Client: The target is a bacterial DnaA N-terminal domain-containing protein: MSESITLNLPYDLADSEWAKVTAVYESMGDWVPGQAVACWFGPLDSSNFVAASVEPSGLLLEGNVDPLLFRGWVTKLCAKLTLALGREVYDAEV

The starting antibody Fv is: VH: EVQLVQSGAEVKKPGSSVKVSCKASGGTFRDFAISWVRQAPGQGLEWMGVIVPYDDATNYAQKFQGRVTITADESTSTAYMELSSLRSEDTAVYYCARAYAYTSPGHLIYWGQGTLVTVSS VL: NFMLTQPHSVSESPGKTVTISCTRSSGSIGRRFVQWYQQRPGSAPTTVIYENNKRPSGVPDRFSGSIDSSSNSASLTISGLKTEDEADYYCQSSEVLAVVVVFGGGTKLTVL

Every structure and outcome here is a computed prediction, not a measurement.

Is predicted binding better after R to Q at VL position 31, numbering each chain sequentially?

Consultant: Not better; essentially unchanged. The arginine only grazes target E55, P56 and L60, and glutamine still brushes the first two, so there seems little to lose. The parent sequence stays.

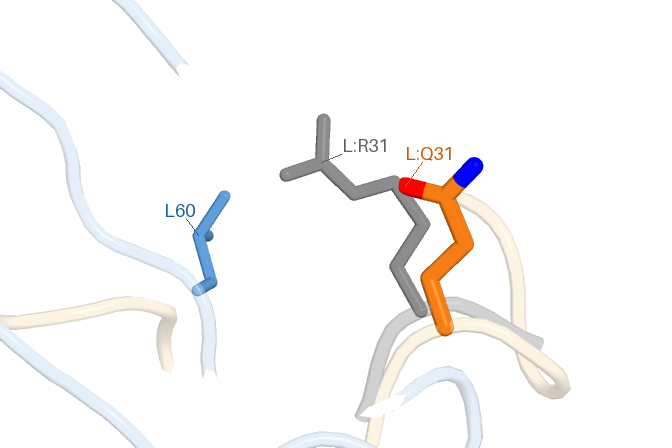
R to Q at VL position 31 near target L60, with the old side chain gray, the new orange and the target blue. Dashes in these pictures mark polar contacts in a single prediction; the text counts only contacts that most of the models share.

Client: With Y to N at VH position 54 and A to L at VH position 57, would the antibody hold on more firmly?

Consultant: No, less firmly, by prediction. In the parent sequence, VH Y54 rests against target E26, and VH A57 against target G34 and Q35. The variant cannot be placed reliably, so its contacts are unknown and neither substitution can be blamed alone. Both are dropped.

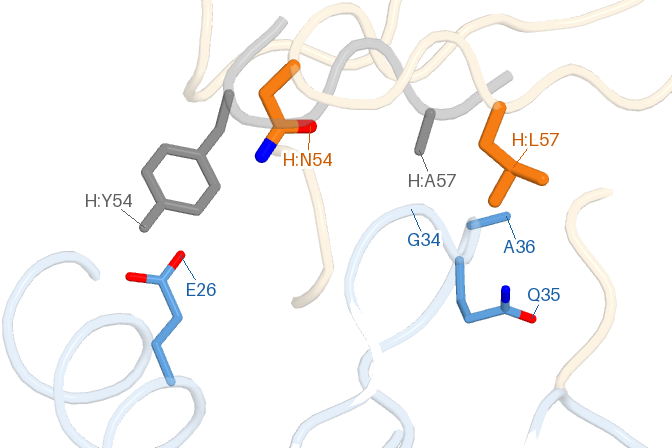
Y to N at VH position 54 and A to L at 57, with target E26, G34 and Q35.

Client: Is T to G at VH position 103 worth pursuing?

Consultant: Not for binding; the prediction hardly moves. Threonine packs against target W18 and V54, which glycine scarcely reaches. VH Y102 picks up target V37, perhaps compensating. Threonine stays.

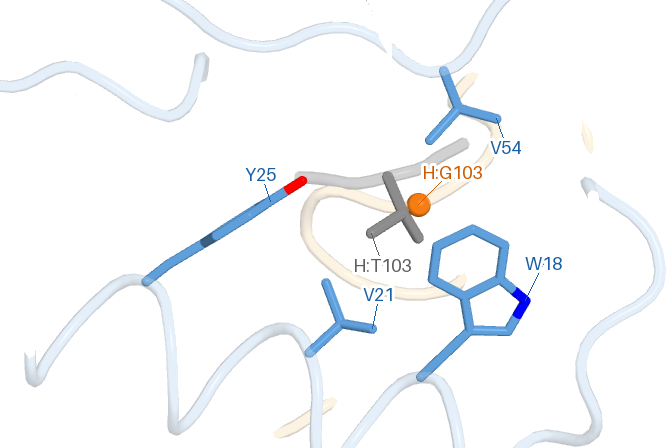
T to G at VH position 103, with target W18 and V54.

Client: Does S to Y at VL position 94 reduce binding?

Consultant: No, it greatly increases predicted binding. Serine makes no lasting contact, whereas tyrosine lies against target E55 and hydrogen-bonds to it. The ring probably carries a hydroxyl across a gap that serine cannot span. Nearby, VL R32 trades its hydrogen bond to target S53 for a salt bridge to E62, and VL V96 takes over target V37 from VL V99. This becomes the parent sequence.

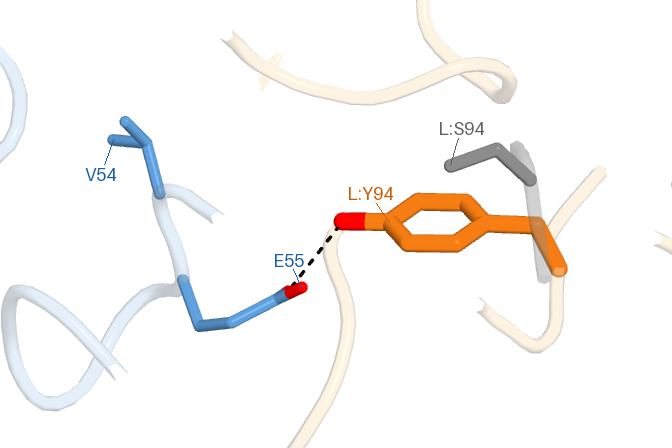
S to Y at VL position 94, with target V54 and E55.

Client: Is binding better after T to V at VH position 103 and F to H at VL position 33?

Consultant: Not better; it is modelled as about equal. Valine keeps threonine's backbone hydrogen bond to target V54 and adds packing against W18. Histidine retains phenylalanine's contacts with target Y11, E55 and P56 but loses V54. Neither is carried forward.

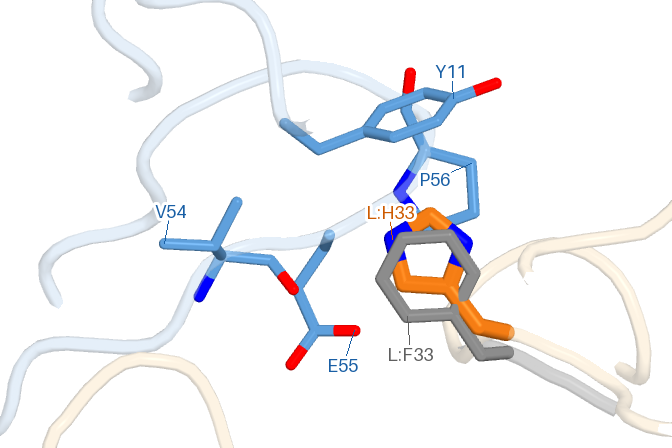
F to H at VL position 33, with target Y11, E55 and P56.

Client: Would L to Y at VL position 97 give a firmer hold?

Consultant: No, a weaker one is predicted. Both side chains sit against target F49 and E62, and tyrosine even adds a hydrogen bond to E62, so the contacts do not explain the decline. Leucine stays.

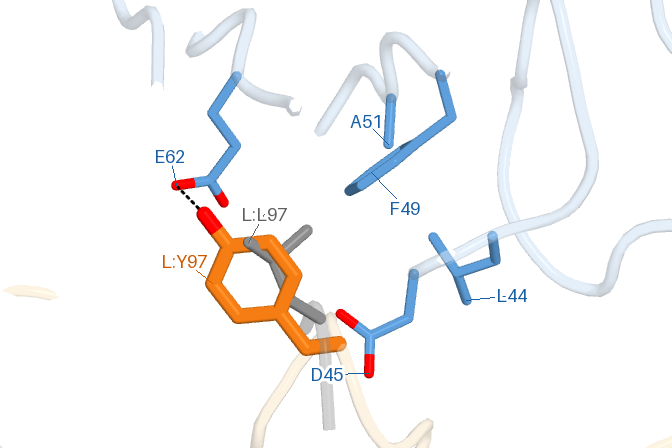
L to Y at VL position 97, with target F49 and E62.

Client: Is D to R at VH position 55 worth pursuing?

Consultant: Yes, it is expected to bind better. Aspartate only skims target P33 and G34, while arginine lies along Q35, V37 and A38 in the same loop. Those residues are uncharged, so reach may matter more than charge. Neighbours shift too: VH Y54 gains target T22, and VH Y102 leaves target T22, W31 and A38 for W18. Arginine joins the parent sequence.

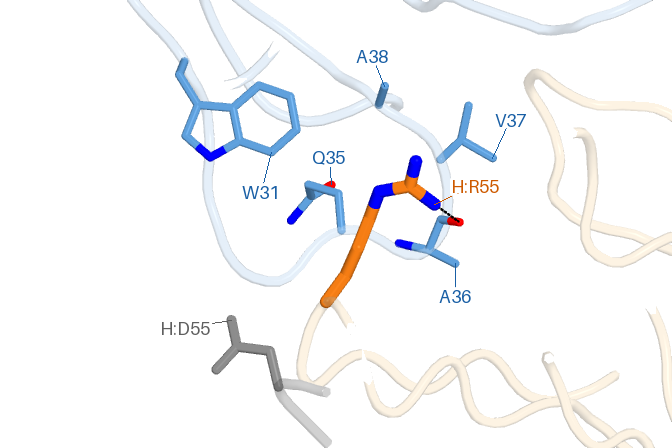
D to R at VH position 55, the old binder overlaid on the new pose, with target Q35, V37 and A38.

Client: Does F to I at VL position 33 reduce binding?

Consultant: Yes, predicted binding falls. Isoleucine still meets target Y11, E55 and P56 and gains a backbone hydrogen bond to E55, but VL R32 stops packing against that glutamate. A flat ring may fit this patch better than a branched chain, consistent with the earlier histidine variant. Phenylalanine stays.

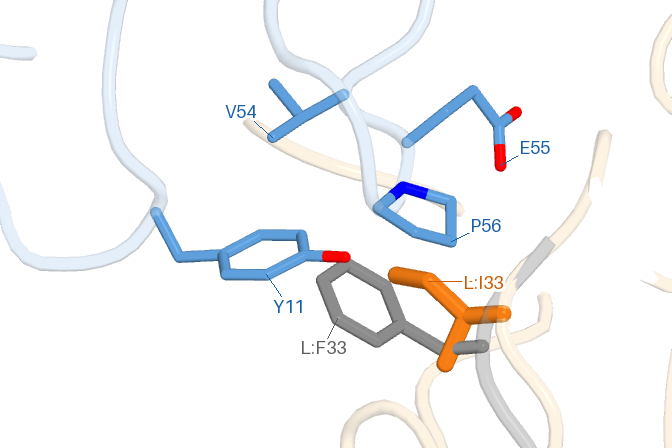
F to I at VL position 33, with target Y11, E55 and P56.

Client: Is binding better after R to D at VL position 32 and L to F at VL position 97?

Consultant: No, it is predicted to be far worse. Arginine hydrogen-bonds to target S53 and forms salt bridges with E55 and E62; aspartate loses these and puts a negative charge beside E55. Phenylalanine settles against target A51 through S53, L60 and E62, giving up leucine's contact with F49. Charge reversal is the likelier cause, though no variant isolates it. Both are dropped.

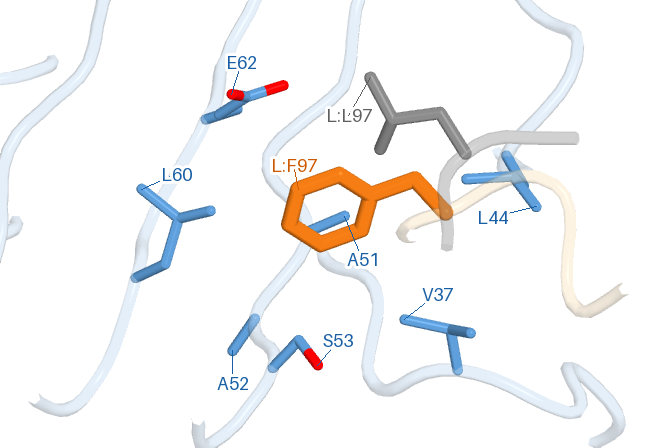
L to F at VL position 97, with target A51, S53, L60 and E62.

Client: With V to H at VL position 96, would the antibody grip more firmly?

Consultant: No, much less firmly, as modelled. Valine nestles against target V37 and S53. Histidine exchanges that for a hydrogen bond to target E62, and VL Y94 loses its packing on target E55. The polar bond apparently cannot repay the lost fit. Valine stays.

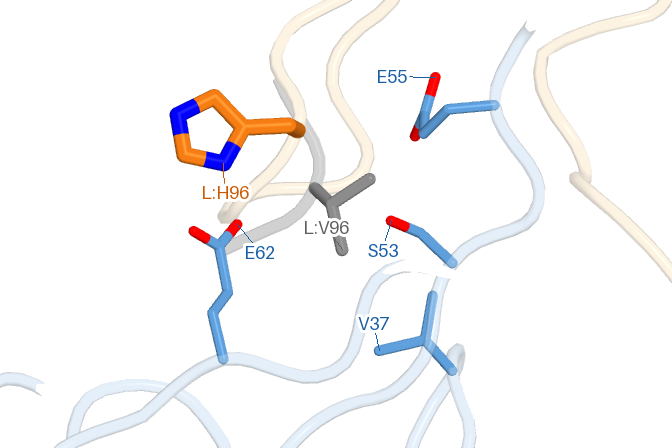
V to H at VL position 96, with target V37, S53 and E62.

Client: Is V to Y at VL position 99 worth pursuing?

Consultant: Not for binding, which is computed to stay level. Valine is only just within reach of target A36, V37 and L44. Tyrosine packs against the first two, and VH S104 gains hydrogen bonds to target V54 and E55. Why these bring no benefit is unclear, and the parent sequence stands.

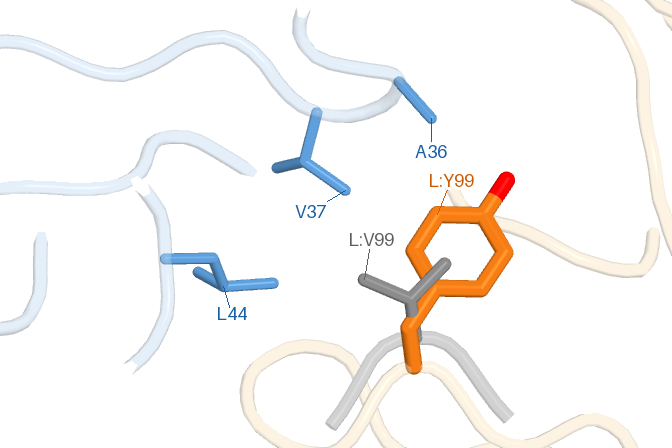
V to Y at VL position 99, with target A36, V37 and L44.

Client: Does V to Y at VL position 96 reduce binding?

Consultant: Yes, sharply, in the prediction. Tyrosine keeps valine's contacts with target V37 and S53 and adds A51, while VH R55 loses target A38. Since histidine also fares badly, this site probably lacks room for a ring. Valine is retained.

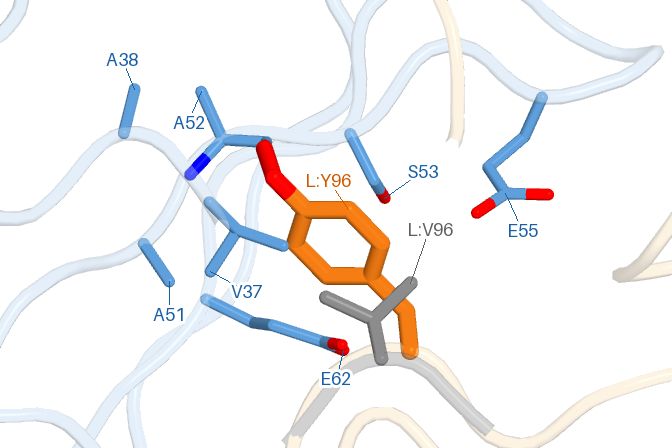
V to Y at VL position 96, with target V37, A51 and S53.

Client: Is binding better after T to V at VH position 103 alone?

Consultant: Not better; predicted binding is much the same. The similarly shaped residues both touch target W18 and V54, with valine adding a backbone hydrogen bond to V54. Given the glycine result, this side chain seems to matter little. Threonine stays.

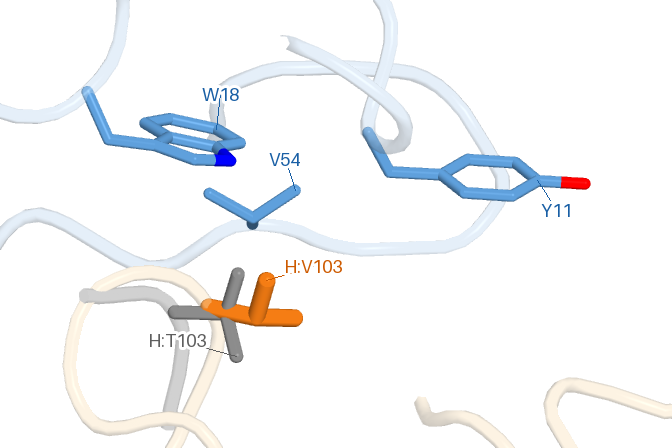
T to V at VH position 103, with target W18 and V54.

Client: Would R to A at VH position 55 tighten the hold?

Consultant: No, it is expected to loosen it. Arginine's packing along target Q35, V37 and A38 gives way to glancing contact with G34 and Q35. Alanine, like aspartate, appears too short, so arginine remains.

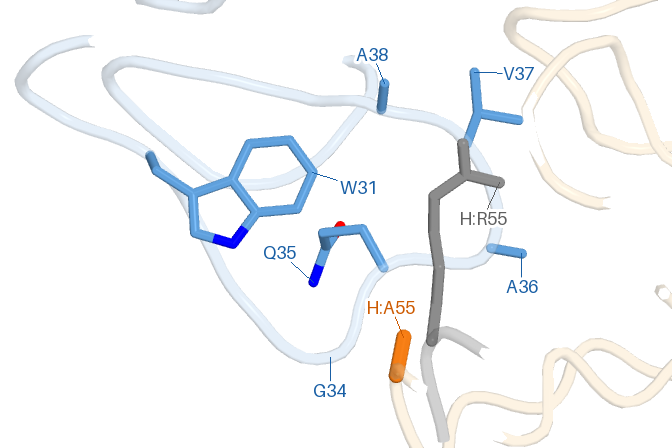
R to A at VH position 55, with target G34, Q35, V37 and A38.

Client: Is the variant with G to F at VH position 106 and R to K at VL position 31 worth pursuing?

Consultant: Yes, it is predicted to bind better. Glycine has no stable contact, whereas phenylalanine lays a hydrophobic ring against target V37. Lysine preserves the salt bridge that arginine now makes with target E62. VH Y100 and Y102 also gain target D15 and T22, respectively. The ring is a plausible contributor, but the substitutions are not separated. Both are kept.

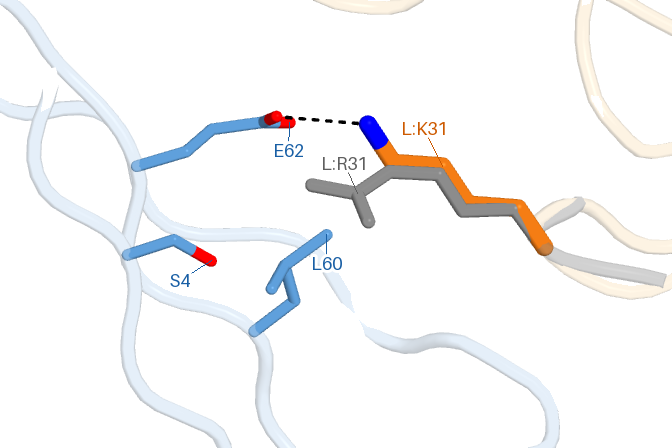
R to K at VL position 31, with target S4, L60 and E62.

Client: Which design comes out best?

Consultant: That last variant, predicted to bind far better than the start. It carries VH R55 and F106 with VL K31 and Y94: VH: EVQLVQSGAEVKKPGSSVKVSCKASGGTFRDFAISWVRQAPGQGLEWMGVIVPYRDATNYAQKFQGRVTITADESTSTAYMELSSLRSEDTAVYYCARAYAYTSPFHLIYWGQGTLVTVSS VL: NFMLTQPHSVSESPGKTVTISCTRSSGSIGKRFVQWYQQRPGSAPTTVIYENNKRPSGVPDRFSGSIDSSSNSASLTISGLKTEDEADYYCQSYEVLAVVVVFGGGTKLTVL

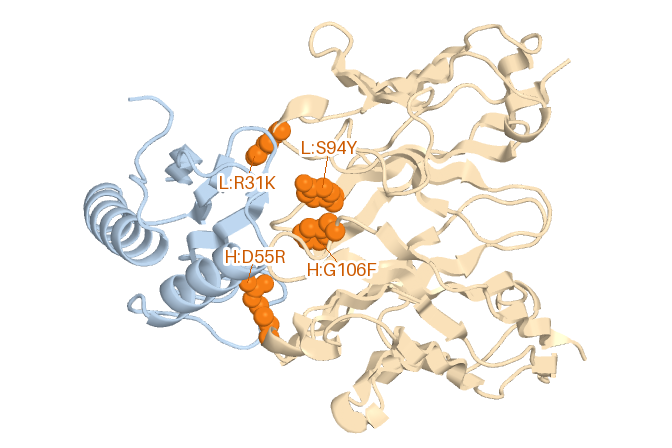
The final complex, with the target pale blue, the binder pale orange and side chains differing from the start as orange spheres.

Client: What does this target want from a binder?

Consultant: At the acidic strand residues, target E55 and E62, the predictions favor positive charge and hydrogen-bond donors, notably VL R32 and Y94. Around target V37, they favor a long side chain at VH 55, a compact hydrophobic one at VL 96 and possibly a ring at VH 106. They also prefer a ring at VL 33, against target Y11 and P56, and leucine at VL 97, beside target F49. VH 103, VL 31 and VL 99 tolerate the substitutions tried.

They argue against rings at VL 96, tyrosine at VL 97, isoleucine at VL 33, short residues at VH 55, the pairing of VH N54 with L57, and probably an acid at VL 32. Extra contacts alone do not ensure better predicted binding.